The target is the addiction module antidote protein from Enterobacterales.

Target sequence: MKMNKTKEVNSVAANGNFSRSVDHDAAMIAELRADPDYAEIYLQTALEDIYEEGGIPSFLTALRRVVEARGGIGEISKKSGLSRQQLYKTLSESGNPTLSTLTEITRAAGVRLTSSIHI

Starting nanobody, numbered sequentially along the chain: EVQLVESGGGVVQPGRSLRLSCAASGFTFSSYDMHWVRQAPGKGLEWIGNIDVFGTTKYNPSLKSLVTISRDDSTNTLYLQMNSLRAEDTAIYYCARDTQDSTDIVLDYWGKGTLVTVSS

Here is the predicted structure of the unmutated complex.
């Protein structure tokens, strides 16, 4: 997870490189929705970067995008049994979910935190 | 205290578009899912749709192509865009706040509503 994980700097918008964070967020969610296998890779990549500075907030942002791609907060709330209030807190930049909570969210979203190993 | 005030209603001709506003105060608007609900004369409440904290919308399937919900967290305002209005869209339109403290939808605060009349 190396794309635009910091607060998007609006000063970059003048370069014509699609720098507005809102546009990027929506585009990423659309891409994740269109390709379910990519959603799992995307999240696993963010997890690999978790030791980098800002890695936890960046991972939580990636998880939020996957949640939005897989039905949104309401659907994940129903499938996981977690209240929507709890999901919003968990998926915020300052969230600190337990491993159990992460598992419930990723199970409800239909993605795995761990890599699949072939052969 | 929590207050929700709808505006933008009035008399419009069939086929026209109308945008309703809901001004929110007394709570952190950006932290709440918000809903639009309407009630036609002599009918029950009909859920139109919602917009969640992240900006994701869901719509009543029967209205999906006719409405768009948006929010502006910097002005604490919820919007309902309605297109191609028909006589059956005549109703009182309410905005409502979701408690979001469970998996179920529970609307705890409602505005007083704004009347939309679609008439030739």
């Amino acid at each position: 997870m190396k794309m635009n994980k910091t607060k998007e700097v609006n000063s970059v918008a003048a370069n014509g490189n699609f720098s507005r964070s809102v546009d990027h967020d929506a585009a990423m969610i659309a891409e994740l929705r269109a390709d379910p296998d990519y959603a799992e890779i995307y999240l696993q990549t963010a997890l690999e970067d978790i030791y980098e500075e800002g890695g936890i907030p960046s991972f939580l942002t990636a998880l939020r995008r996957v949640v939005e791609a897989r039905g949104g907060i309401g659907e994940i709330s129903k499938k996981s049994g977690l209240s929507r209030q709890q999901l919003y807190k968990t998926l915020s930049e300052s969230g600190n979910p337990t491993l159990s909570t992460l598992t419930e969210i990723t199970r409800a979203a239909g993605v795995r935190l761990t890599s699949s190993i072939h052969i | 205290e929590v207050q929700l005030v709808e505006s933008g209603g009035g008399v419009v001709q069939p086929g026209r578009s109308l945008r309703l506003s809901c001004a929110a105060s007394g709570f952190t608007f950006s932290s709440y899912d918000m809903h639009w609900v309407r009630q036609a004369p002599g009918k029950g409440l009909e859920w139109i749709g919602n917009i969640d904290v992240f900006g994701t919308t869901k719509y009543n399937p029967s209205l999906k192509s006719l409405v768009t919900i948006s929010r502006d967290d910097s002005t604490n305002t919820l919007y309902l865009q309605m297109n191609s209005l028909r006589a059956e869209d005549t109703a009182i339109y309410y905005c409502a706040r979701d408690t979001q403290d469970s998996t179920d939808i529970v609307l705890d605060y409602w505005g007083k509503g704004t009347l939309v009349t679609v008439s030739s």

All structures and binding changes described here were computed, and none was measured.

Under the first changes to the binder, Asp52→Lys, Phe54→Tyr and Ile105→Val, predicted affinity went down. They reversed a charge and added a hydroxyl in the CDR2 loop, and shortened a side chain in CDR3. Neither this variant nor the starting design could be placed reliably on the target, so contacts could not explain the loss. The start remained the parent, the best design so far and the base for the next variant.

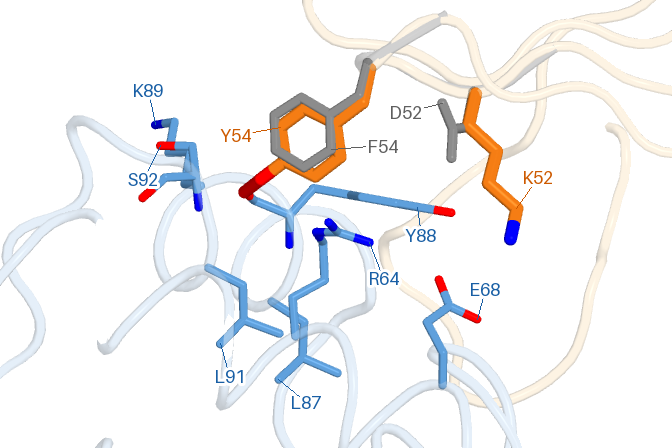
Phe54→Tyr and Asp52→Lys near target Arg64, Glu68 and Tyr88, with the parent laid onto the new pose, old side chains in gray, new ones in orange and target residues in blue. Throughout, dashed lines are the polar contacts of just the one model drawn; the text counts only contacts that most of the models share.

Following Asp52→Asn, Val53→Ile and Asp98→Trp, the modelled complex was less stable than the parent's. The binder gave up two negative charges and gained hydrophobic bulk, but its position on the target stayed uncertain.

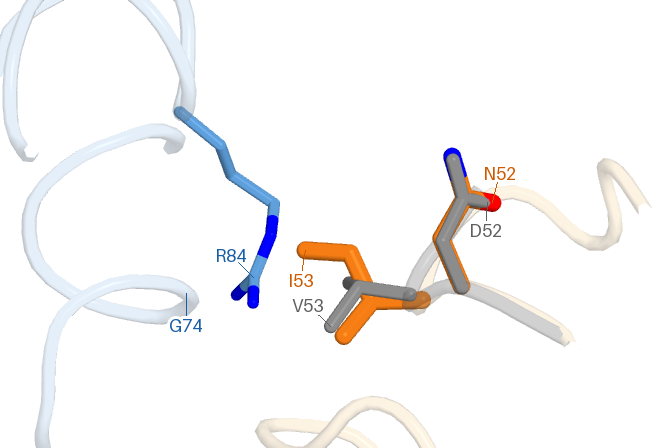
Val53→Ile and Asp52→Asn near target Gly74 and Arg84, with the parent laid onto the new pose.

Phe54→Glu alone weakened predicted binding. Trading an aromatic ring for a carboxylate may have removed a useful packing surface, though there was no dependable pose to confirm this.

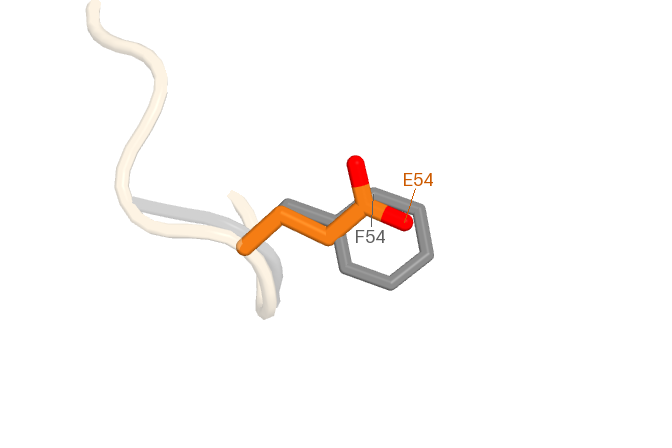
Phe54→Glu, with no target residue near enough to draw.

Against the parent, Val53→Phe, Asp101→Ser and Asp104→Trp were predicted to make a poorer binder. Adding aromatic rings to CDR2 and CDR3 while removing two acids still left the binding mode unresolved.

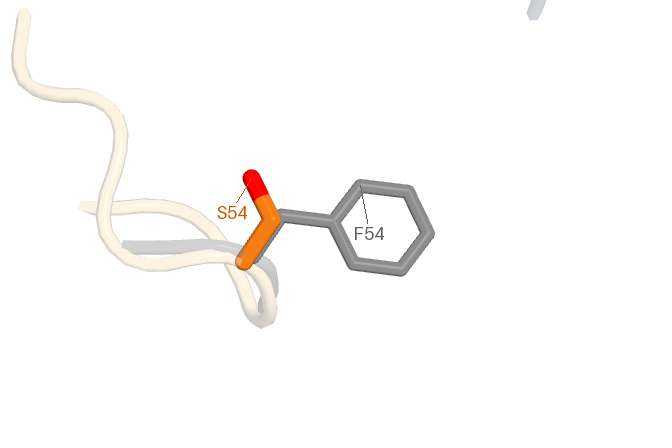
Phe54→Ser.One step earlier in the run, Phe54→Ser, Thr103→Gln and Ile105→Trp had been tried on the same parent, and were predicted to weaken binding. That variant lost a ring in CDR2 and gained one in CDR3. As with the Val53→Phe variant that followed it, no trustworthy contacts were available to explain the result.



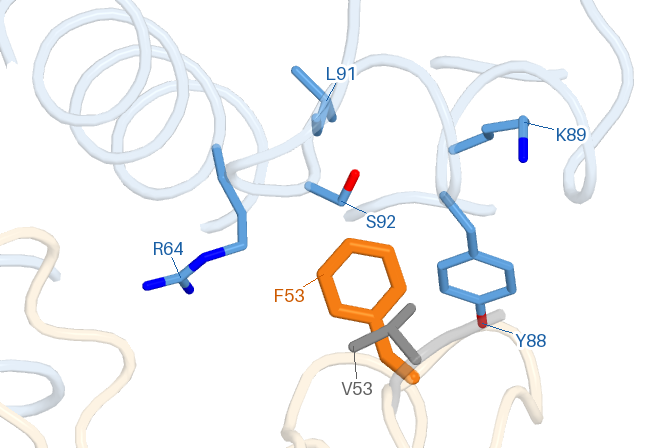
Val53→Phe near target Arg64, Tyr88 and Leu91, with the parent laid onto the new pose.

Under Val53→Ile, Asp98→Glu and Ser102→Thr, computed affinity went down. Each change added just one carbon and kept the side chain's character, and the binder still had no clear place on the target.

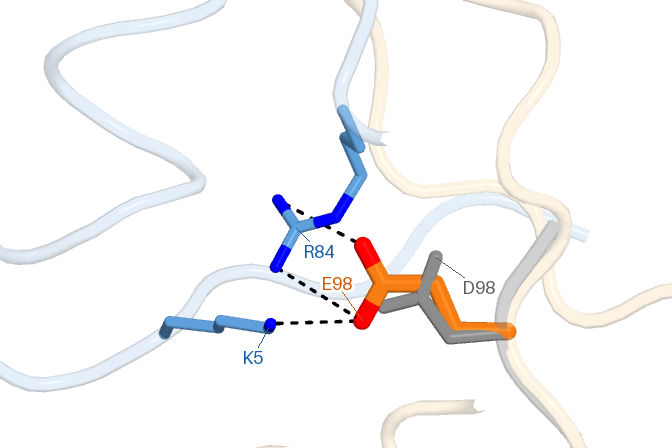
Asp98→Glu near target Lys5 and Arg84, with the parent laid onto the new pose.

Following Asp52→Ser, Ser102→Trp and Asp104→Gly, the predicted complex was less stable. Tryptophan adds bulk and glycine tends to loosen a loop, but without a credible pose the loss could not be traced to any one change.

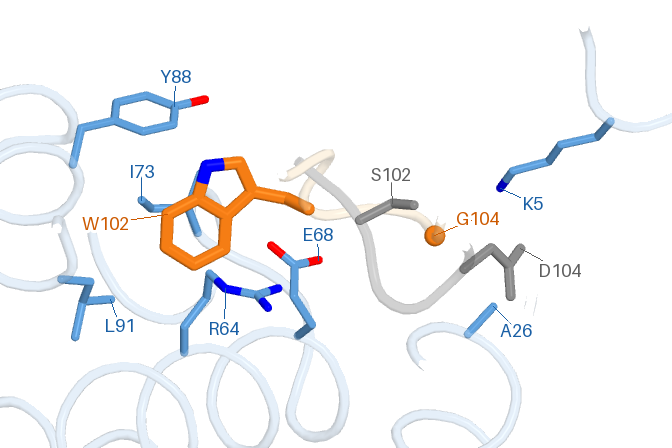
Ser102→Trp and Asp104→Gly near target Arg64, Ile73 and Tyr88, with the parent laid onto the new pose.

Asp52→Ser with Thr56→Val weakened modelled binding. This less polar CDR2 did not settle the binder onto the target either, and the starting design remained the parent.

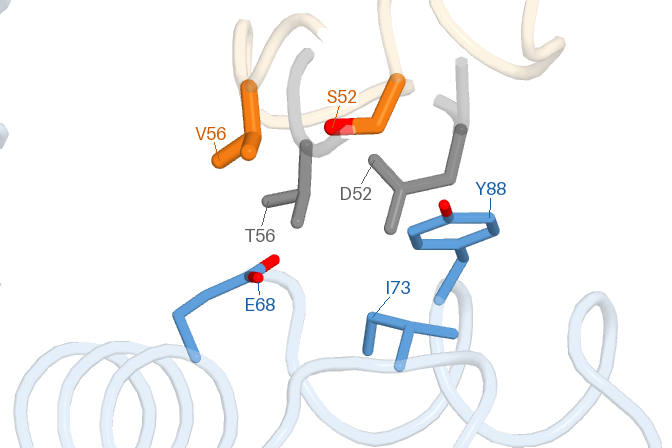
Asp52→Ser and Thr56→Val near target Glu68, Ile73 and Tyr88.

Against the parent, Thr56→Ser and Ile105→Trp were predicted to make a better binder. A well-defined pose appeared for the first time, in which binder Ser56 grazed target Glu68 and binder Trp105 brushed target Arg84. Such light contacts did little to explain the gain. Neither change was tested alone, and Trp105 had already featured in a losing variant, so the credit stayed with the pair. Both were carried forward.

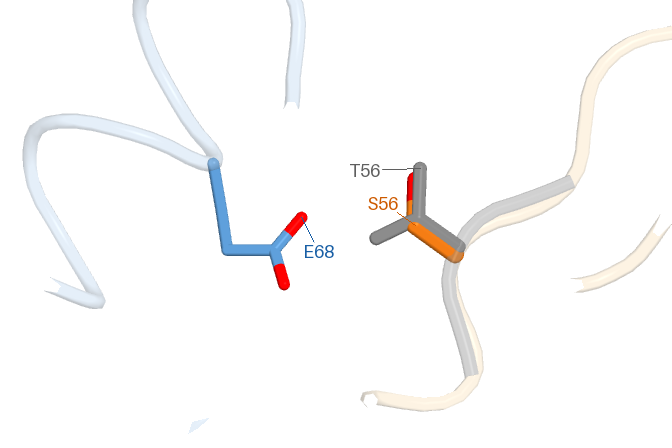
Thr56→Ser beside target Glu68.

In our computational screen, Asp33→Ser, Asp52→Tyr and Val53→Glu were predicted to weaken binding sharply. In the parent, binder Asp33 formed a salt bridge with target Arg84, and both hydrogen-bonded to and rested against target Tyr88. Binder Val53 also lay against that tyrosine and made a backbone hydrogen bond to it, while binder Asp52 sat near the like charge of target Glu68.

The variant had no reliable pose. Any relief from removing the charge at position 52 was probably outweighed by losing the salt bridge or putting an acid against the tyrosine ring, although the three effects could not be separated. The parent was kept.

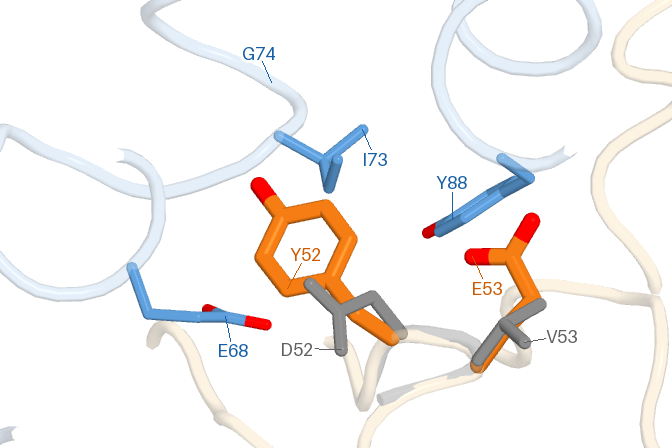
Asp52→Tyr and Val53→Glu, laid onto the parent's pose near target Glu68, Ile73 and Tyr88.

Under Gln100→Val, predicted affinity went up by a large margin. Binder Gln100 had leaned on target Arg84 and Tyr88, with a hydrogen bond between its backbone and that of target Gln85. Valine kept that bond and the arginine contact but no longer packed against the tyrosine. The pose shifted, and binder Ser102 gained a backbone-to-backbone hydrogen bond with target Arg84.

Valine branches close to the backbone and favors extended conformations, so it may have held CDR3 in a shape suited to pairing with the target's main chain. This variant became the parent.

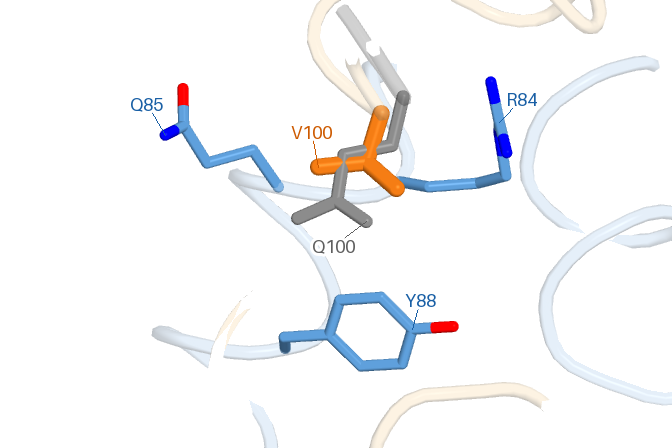
Gln100→Val near target Arg84, Gln85 and Tyr88, with the previous design laid onto the new pose.

Following Phe54→Trp, Leu107→Tyr and Tyr109→Gln, the modelled complex was more stable. Binder Phe54 had nestled among target Arg64, Ile73, Tyr88 and Leu91, and the larger tryptophan kept those partners while reaching Val67 and Glu68 as well. The binder shifted, bringing its Asp52 against target Ile73.

Binder position 107 lost a glancing contact with target Met3, and position 109 had no lasting contact before or after. Fuller coverage of a largely hydrophobic patch was therefore a plausible reason for the gain, but Phe54→Trp was not tested alone. All three changes entered the parent.

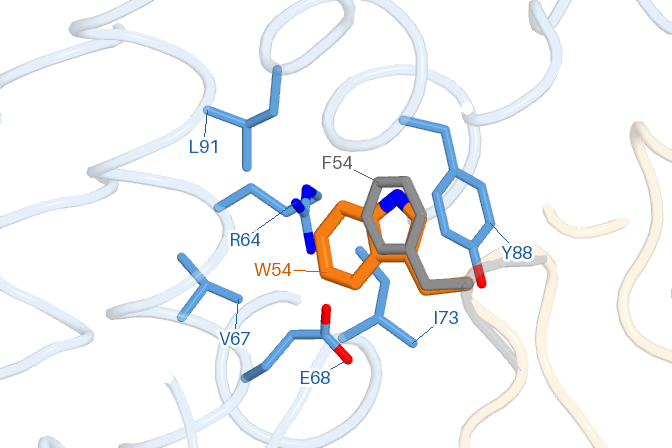
Phe54→Trp among target Arg64, Val67, Glu68, Ile73, Tyr88 and Leu91, with the previous design laid onto the new pose.

Trp54→Glu greatly weakened predicted binding. With the broad indole ring gone, the binder could no longer be placed with confidence. A carboxylate was probably a poor match for target Val67, Ile73 and Leu91, and target Glu68 may have repelled it.

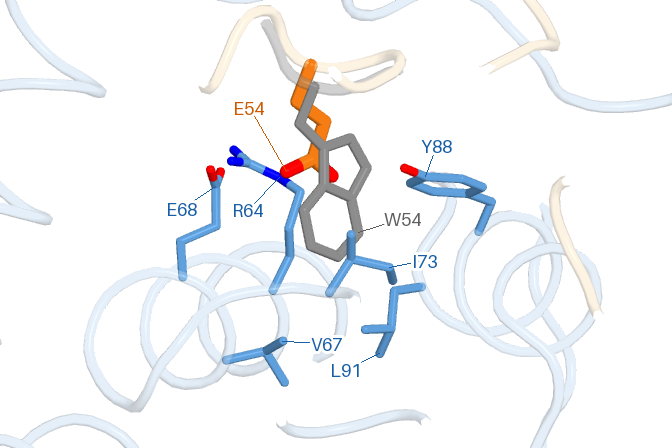
Trp54→Glu, laid onto the parent's pose near target Val67, Glu68, Ile73 and Leu91.

Against the parent, Trp54→Ala was predicted to make a far poorer binder. Alanine brought no charge, yet the defined pose was lost again. This suggested that losing the ring's packing was damaging enough by itself, and the parent kept Trp54.

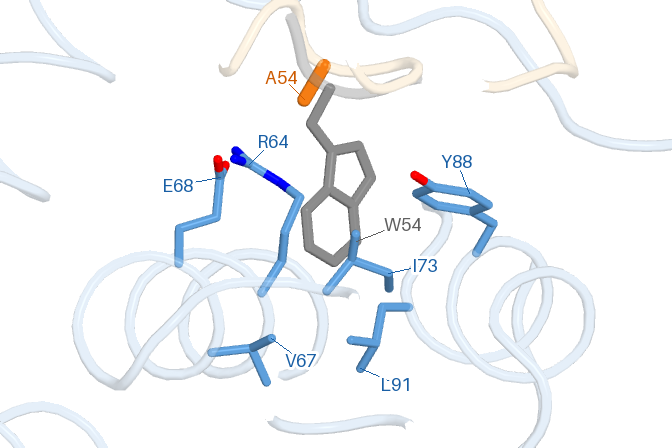
Trp54→Ala, laid onto the parent's pose near target Arg64, Ile73, Tyr88 and Leu91.

In our computational screen, Val53→Trp with Thr103→Glu was predicted to weaken binding severely. In the parent, binder Val53 held target Tyr88 through packing and a backbone hydrogen bond, and binder Thr103 lay against target Ser77, Lys78 and Gly81. The variant found no convincing pose, even though an acid near a lysine might have looked attractive. Either larger side chain may have crowded its site, and both changes were dropped.

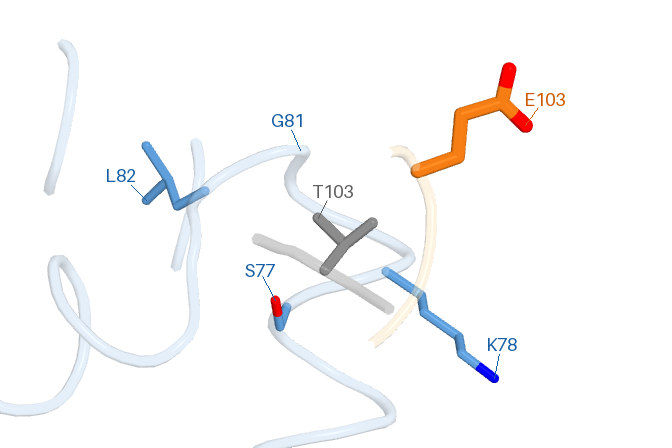
Thr103→Glu, laid onto the parent's pose near target Ser77, Lys78, Gly81 and Leu82.

Under Ser31→Asn, predicted affinity held roughly steady. The pose shifted, but neither residue at this CDR1 position made a persistent contact with the target, which fitted the neutral result. The parent kept Ser31.

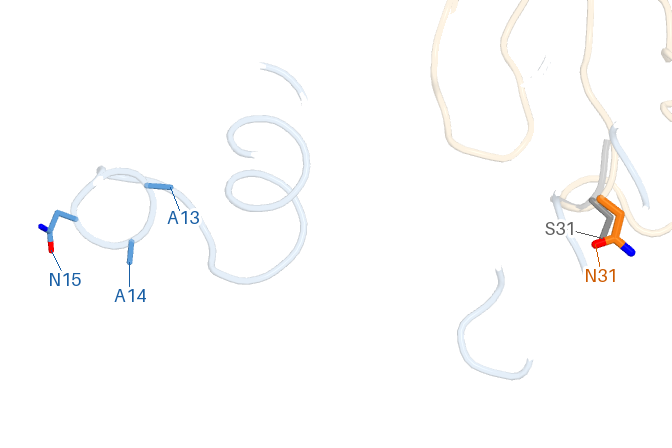
Ser31→Asn with target Ala13, Ala14 and Asn15.

The best design overall carried Phe54→Trp, Thr56→Ser, Gln100→Val, Ile105→Trp, Leu107→Tyr and Tyr109→Gln. It had a confidently modelled interface and was predicted to bind far better than the start.

Final sequence: EVQLVESGGGVVQPGRSLRLSCAASGFTFSSYDMHWVRQAPGKGLEWIGNIDVWGSTKYNPSLKSLVTISRDDSTNTLYLQMNSLRAEDTAIYYCARDTVDSTDWVYDQWGKGTLVTVSS

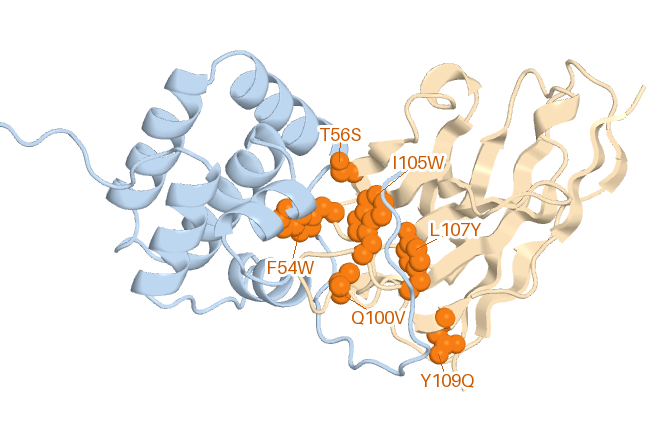
The whole final complex, with the target in pale blue, the binder in pale orange and side chains that differ from the start as orange spheres.

For this target, the predictions favored a large aromatic side chain at binder position 54, with tryptophan covering the helical patch around target Val67, Ile73, Tyr88 and Leu91. Beside it, a compact Val53 in the binder rested on target Tyr88. The other focus was target Arg84, which formed salt bridges with binder Asp33 and Asp98 and hydrogen bonds with the backbone of binder Ser102 and Asp104. Valine was strongly favored over glutamine at binder position 100, where the backbone paired with target Gln85, and the binder's small Thr103 fitted against target Ser77, Lys78 and Gly81.

The predictions argued most clearly against a small or acidic residue at binder position 54. Less directly, because those changes came in combinations, they also argued against removing Asp33, putting a bulky or acidic residue at 53, or placing glutamate at 103.